# Mutational analysis of a minibinder against a DUF86 protein

The target is a DUF86 domain-containing protein from the Patescibacteria group.

Target sequence: MTAAKYTLATHLNHLRQFTKKQKEYQKKVSQKTFLTDEMAQDALLKSLERVLESVITISNMIIAEEDFKKPETKQNAFEILASEKVITKILSKKLEGVAGFRNILIHDYIDLNLKLAYRNAVKSMPVFDEFSKQIARHIKKS

Starting binder sequence: MDDLFELAENGSDDDKVELLLYILKQVGKGIGDKSVTKETAREWYDKNLKGKSEEAKKDFRIFLAFSISEFIDDEEDREKALKLVKFL

Predicted starting complex, target first:
């Protein structure tokens, strides 16, 4: 296993651990609790941020190691990975949606935003699991 | 507003707020939220679309498309919302 492949595998393990932690928080924190308990809000959203940050880190590591186009060329990291067939186009679109959701959360405090935040966090878990699977396949092939 | 697409073609700020109101109400219905008002839609428009860069507006439209796809159960309503979001 090359040093780059070993490092990627380590980051993938961290992503899987962060996703598992987020799922545990979602089991402990109901939507009702999330809407009314600021500590629960902070814990769940911070944990979600960590998962997304790990996804972005892995994406950028692959782009750099494979010498793909840089994100600033009008394509985000997920679009680049999809164009190079590291991930599917469908997964790329879902990841963009999850990333966009995080950006909206930072700036909105209304009740719809909190309900939508909780429901999107739940819907994001399969997206992260699928990313982990497709990255694992990429590591095996490279 | 029987034809939201006529509002979309006009493209005024007020028309876009009406489009966003429709989308947010449909998404809200899918997640069990009935609190969306015109003031809610105005706040979201001002915060995410009005005067924003094309990149920021694109991010918001992508987020809305994801939410539409995940939370609007009725296929006809979902397809309508997905078409309308492109005008924001």

All structures and binding outcomes here are computed predictions, and none comes from an assay.

## Binder helix 4 and its neighbours

K58F+F63L is predicted to be strongly deleterious relative to the starting binder, the initial template. On binder helix 4, Lys58 has no stable contact, whereas Phe63 rests on target Gly100, Phe101, Ile104 and Leu116. The variant cannot be placed reliably. Leucine may fit this nonpolar patch poorly, but either mutation could be responsible.

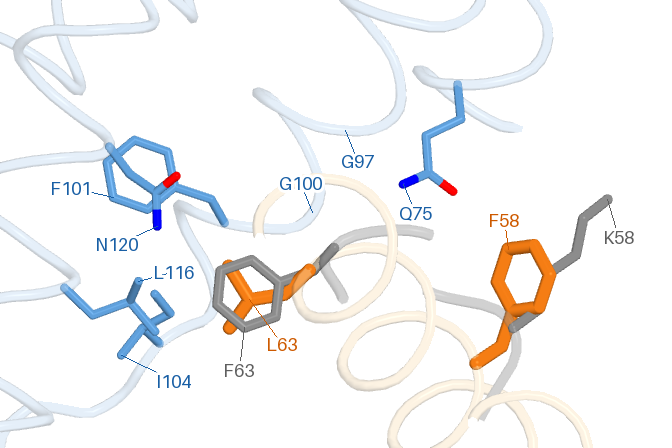
K58F+F63L near target Gln75, Phe101 and Ile104, with old side chains gray, new ones orange and target residues blue. Only one of the repeated predictions is pictured each time, with dashes for its possible hydrogen bonds; some don't hold up in repeat predictions, and the text doesn't count them.

L24S+G30A, in binder helix 2, is predicted to be neutral, and the template stays. Binder Leu24 loses its packing against target Leu112, and position 30 its faint contact with target Arg119, so both contacts appear dispensable.

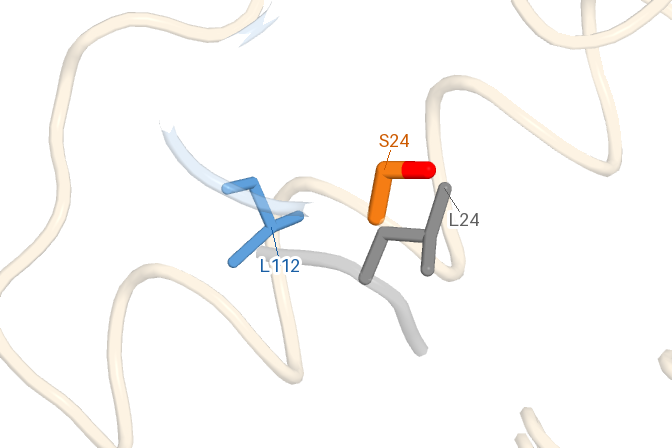
L24S beside target Leu112.

K47L+F66L is expected to be a weaker binder. In the template, Lys47 only grazes target Asp108, while Phe66 covers target Gly97, Val98 and Asn120. No dependable binding mode emerges. A flat ring may suit the surface at a glycine better than branched leucine does.

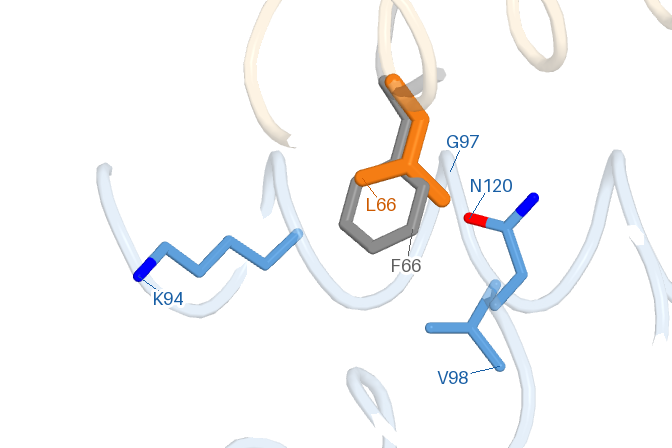
F66L near target Gly97, Val98 and Asn120.

D33L+F63L is predicted to be severely damaging, and its placement is uncertain. Binder loop residue Asp33 gives up the charge that pairs with target Lys115. Two large losses now share F63L, casting suspicion on that leucine without isolating it.

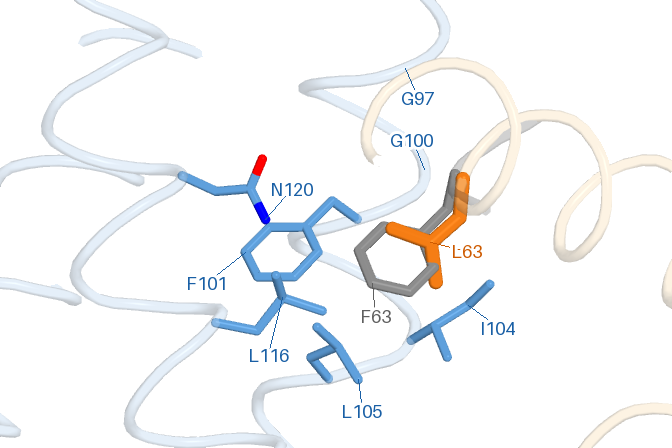
F63L among target Gly100, Phe101, Ile104 and Leu116.

## The target surface from Leu112 to Lys123

T40I+F71M is predicted to be tolerated, with no gain to carry forward. Binder position 40 remains marginal to target Ile110. Flexible, nonpolar Met71 keeps the ring's contacts with target Leu116, Arg119 and Asn120, while binder Glu70 takes over at target Lys123. Binder Ile31 loses a backbone hydrogen bond to target Arg119.

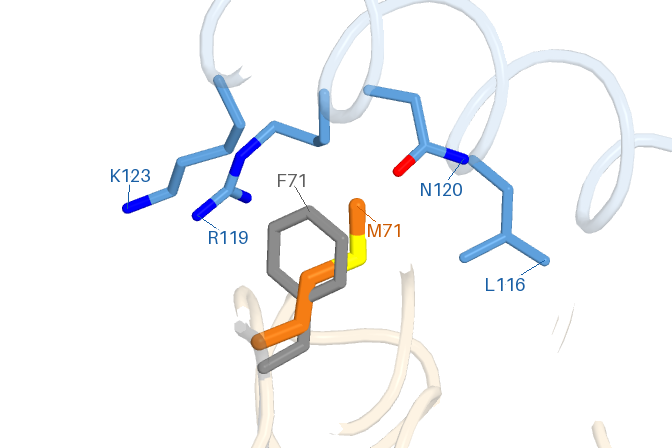
F71M against target Leu116, Arg119, Asn120 and Lys123.

V27E+V36I is expected to be a much weaker binder. Template residues Val27 and Val36 lie against target Leu116 and Leu112, respectively, and the variant has no reliable pose. Burying a carboxylate beside leucine is a plausible cost, though the bulkier Ile36 could contribute.

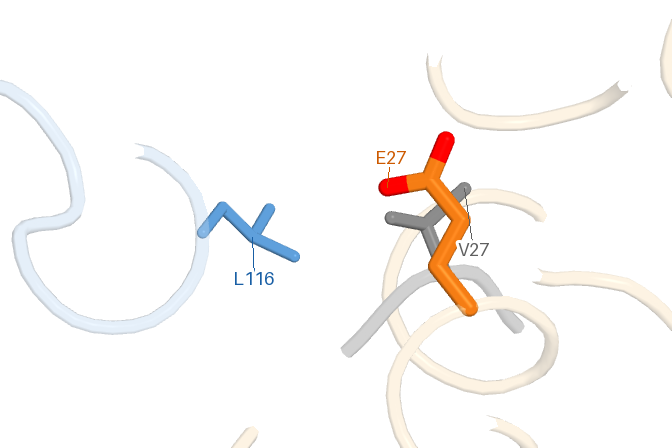
V27E beside target Leu116.

I62S+F71Y is predicted to be strongly beneficial and becomes the template. Binder Ser62 still meets target Glu96, an acid that may prefer a small polar neighbour to isoleucine. Binder Tyr71 retains the ring's packing and adds hydrogen bonds to target Asn120 and to the backbone of Arg119 and Asn120. Elsewhere, binder Lys58 gains a salt bridge with target Glu79, binder Phe66 and Glu70 reach target Lys123, and binder Phe63 leaves target Leu116. This comparison cannot credit either mutation alone.

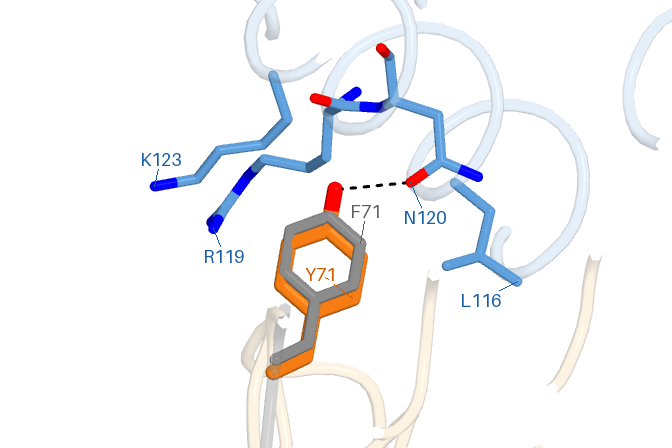
F71Y with target Leu116, Arg119, Asn120 and Lys123.

N48W+Y71S is predicted to be highly deleterious, and no trustworthy complex results. Serine keeps a hydroxyl at binder position 71 but lacks the ring that spans target Leu116 to Lys123. Tryptophan may also crowd the spot where binder Asn48 brushes target Ile104.

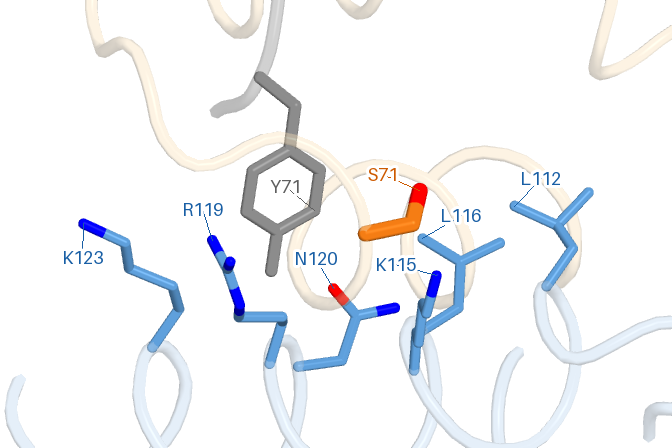
Y71S laid onto the template's pose, near target Leu116, Arg119, Asn120 and Lys123.

For L24I+G28Q the predicted effect is neutral, leaving the template unchanged. Binder Ile24 loses target Leu112, and Gln28 only skims target Asn113. Binder Asp33 trades its salt bridge for a hydrogen bond to target Asn113, and binder Asp59 replaces Phe63 at target Gly100. These exchanges may offset one another.

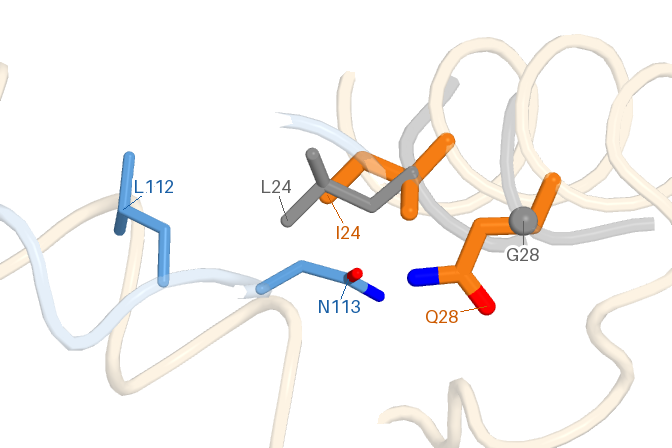
L24I+G28Q near target Leu112 and Asn113.

F63M+Y71F is predicted to be advantageous and becomes the template, with Ser62 retained. Binder Met63 keeps target Gly100, Phe101 and Ile104, and its unbranched chain may adapt to them better than phenylalanine or leucine. Binder Phe71 packs as tyrosine did without the hydrogen bonds, which therefore seem unnecessary. Binder Phe66 gains target Val127, while binder Val27 leaves target Leu116.

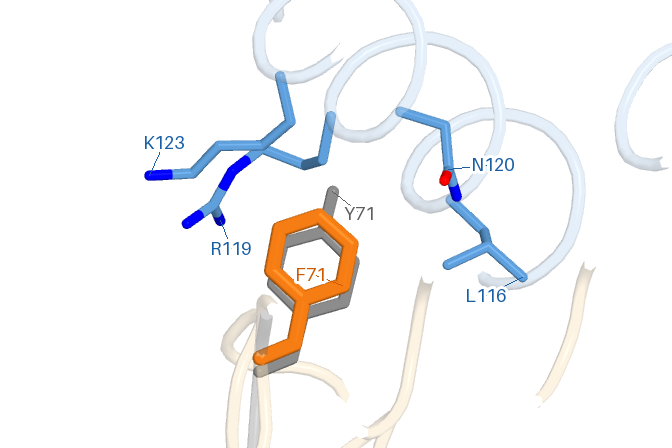
Y71F beside target Leu116, Arg119, Asn120 and Lys123.

## Binder helix 3 and the contacts around target Leu116

E39M+E43I, in binder helix 3, is expected to be a weaker binder. Glu39 has no stable partner, Glu43 only approaches target Asp108, and neither replacement engages the target. The contacts do not explain the loss.

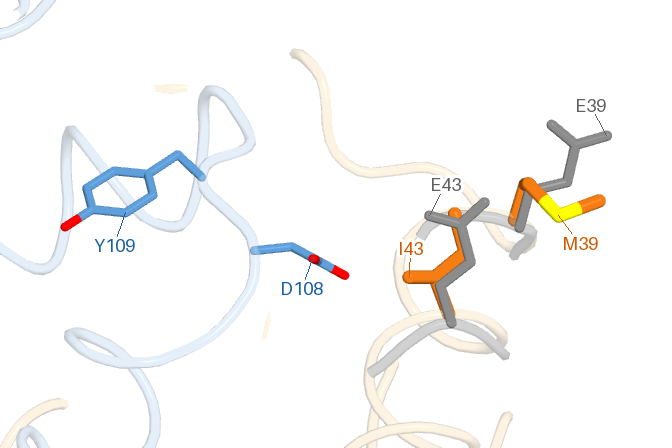
E39M+E43I with target Asp108 and Tyr109.

I31S+S67V is predicted to be very damaging, and the variant's position is unresolved. Binder Ile31 normally lies on target Lys115, Leu116 and Arg119, and binder Ser67 hydrogen-bonds to target Asn120. The mutations remove nonpolar bulk at one site and the hydroxyl at the other, and either could matter.

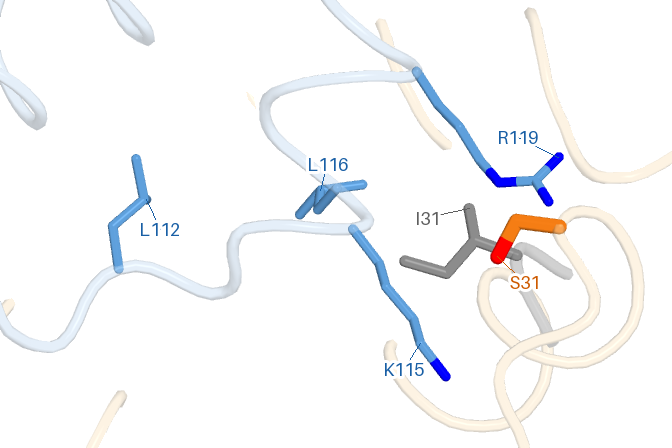
I31S near target Lys115, Leu116 and Arg119.

I31F+F71K is predicted to be strongly deleterious. Binder Phe31 keeps target Lys115 and Leu116, with a backbone hydrogen bond to the lysine, but loses Arg119. Binder Lys71 retains only target Arg119, bringing two positive charges together. Repulsion and reduced packing are likely costs, and binder Asp33 and Phe66 also lose some packing.

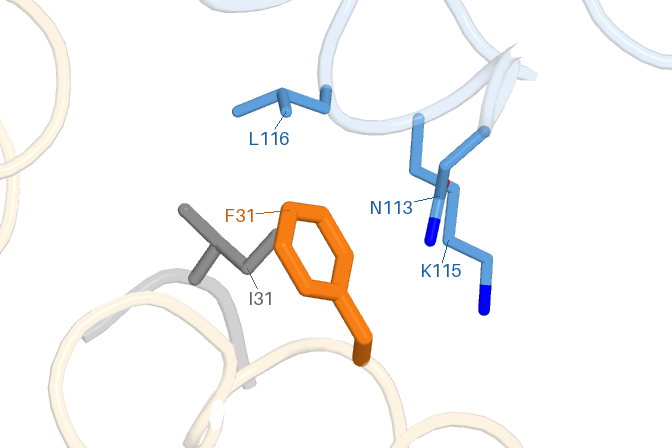
I31F near target Asn113, Lys115 and Leu116, with the template laid onto the new pose.

K47R+N48H is predicted to be neutral and is not kept. Binder position 47 moves from packing against target Leu105 to salt bridges with Asp108 and Asp111, and binder His48 also meets target Asp108. Competition from water may explain why these charge pairs bring no net gain.

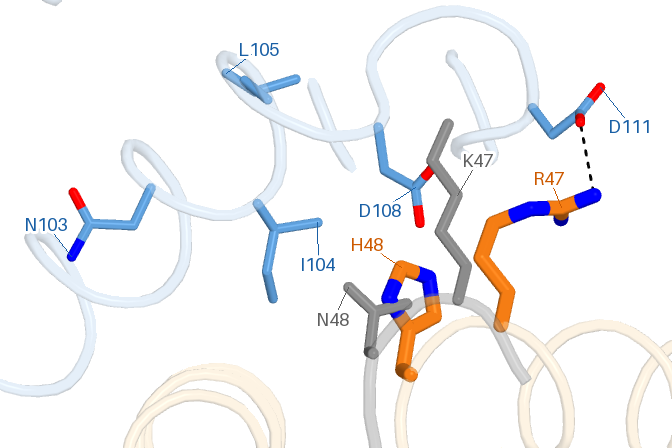
K47R+N48H near target Leu105, Asp108 and Asp111.

N10S+F71Y is predicted to be tolerated, and the template stands. Binder position 10 has no stable contact with either side chain. Tyr71 restores the hydrogen bonds to target Arg119 and Asn120 without evident benefit. This suggests that I62S drove the earlier gain, although the surrounding sequence differs.

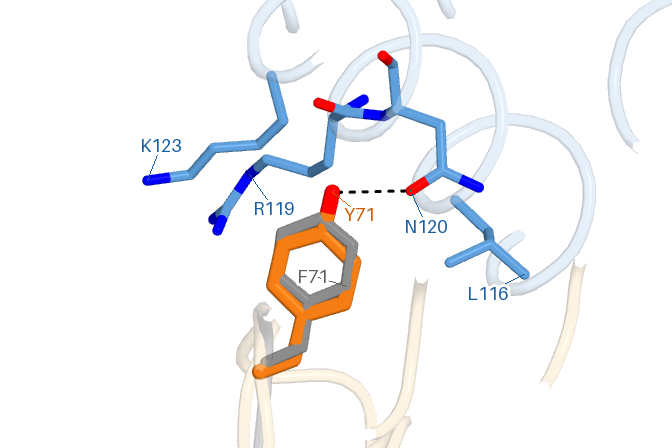
F71Y among target Leu116, Arg119, Asn120 and Lys123.

## The target surface from Lys94 to Leu105

K58L+F66Q is expected to be a far weaker binder. Binder Leu58 cannot form the salt bridge with target Glu79. Binder Phe66 spans target Lys94, Gly97, Val98, Asn120, Lys123 and Val127, whereas polar Gln66 reaches only Gly97. Both losses may contribute.

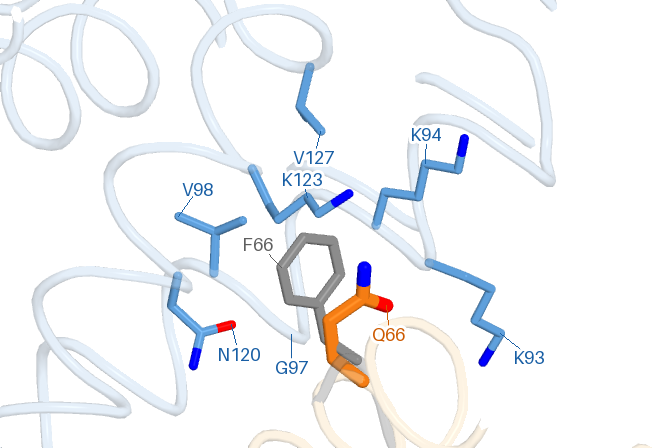
F66Q near target Lys94, Gly97, Val98, Asn120 and Val127.

D33S+M63E is predicted to be severely deleterious, with no credible docking arrangement. Binder Ser33 lacks the charge to pair with target Lys115. Binder Glu63 would bring an acid to target Gly100, Phe101 and Ile104, which probably offer little compensation for its lost hydration.

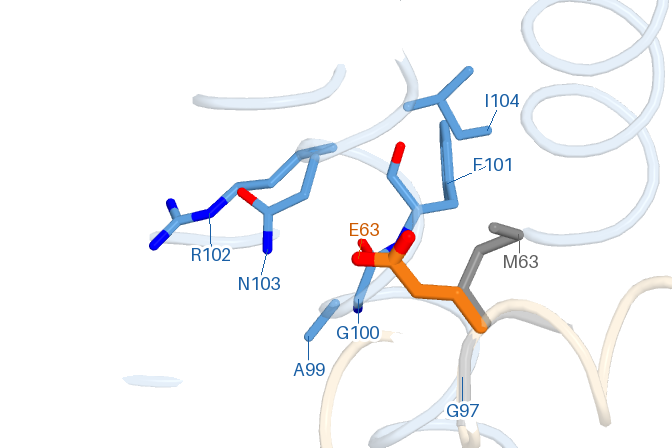
M63E laid onto the template's pose, near target Gly100, Phe101 and Ile104.

G28D+K47E is predicted to be highly damaging. Binder Gly28 lightly touches target Leu112 and binder Lys47 rests on target Leu105, but neither new acid holds a contact. Binder Ile31, Lys58 and Ser62 also lose target Leu116, Glu79 and Glu96, respectively. Repulsion from target Asp108 and Asp111 may shift the binder.

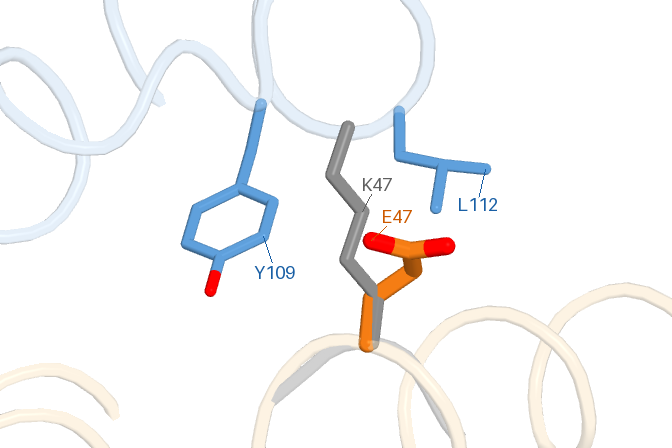
K47E with target Tyr109 and Leu112, the template laid onto the new pose.

N48V+F66Y is expected to be a much weaker binder, and its pose is ambiguous. Binder Asn48 only borders target Leu105, whereas binder Phe66 is enclosed by target residues including Val98 and Val127. An added hydroxyl may not fit there, though valine could also strain binder helix 3.

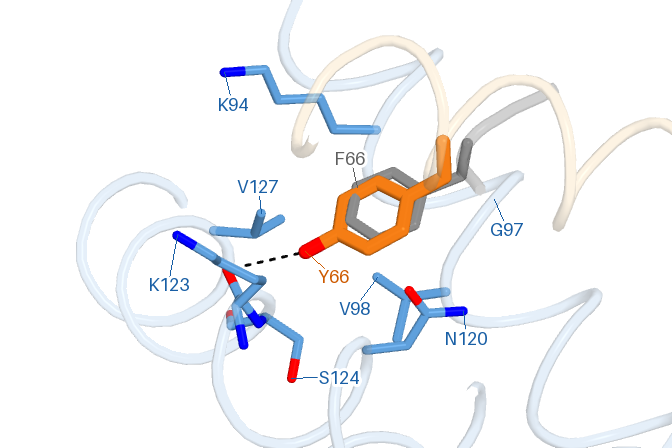
F66Y among target Gly97, Val98, Asn120, Ser124 and Val127.

## The whole interface

The best design is the F63M+Y71F variant, which differs from the start by I62S+F63M and is expected to be a much stronger binder.

Final sequence: MDDLFELAENGSDDDKVELLLYILKQVGKGIGDKSVTKETAREWYDKNLKGKSEEAKKDFRSMLAFSISEFIDDEEDREKALKLVKFL

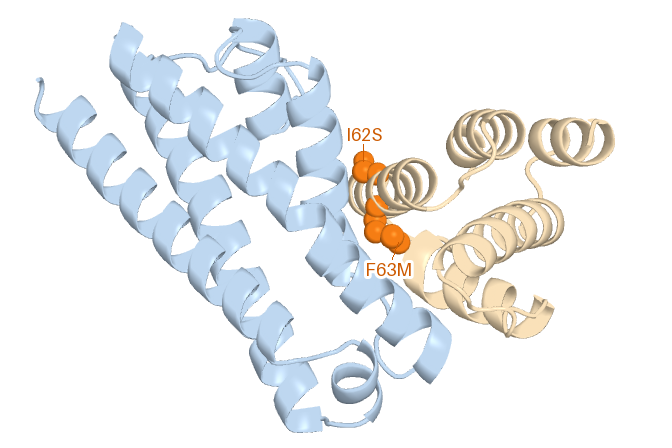
The final complex, with the target pale blue, the binder pale orange and the I62S and F63M side chains as orange spheres.

The predictions favor an interface carried by binder helix 4, although paired mutations make each preference an inference. They favor small, polar Ser62 beside target Glu96, flexible Met63 on target Phe101 and Ile104, and Phe66 over target Gly97 and Val98. Binder position 71 suits a large uncharged side chain, whether phenylalanine, tyrosine or methionine. Supporting binder residues worth keeping are nonpolar Ile31 and Val36, along with Asp33, Lys58 and Ser67, which pair with target Lys115, Glu79 and Asn120, respectively.

The predictions disfavor acids at binder positions 27 and 63 or at 28 and 47 together, leucine at 63, serine or lysine at 71, and every tested replacement of Ile31 or Phe66. Extra hydrogen bonds at 71 and salt bridges at 47 bring no clear predicted benefit.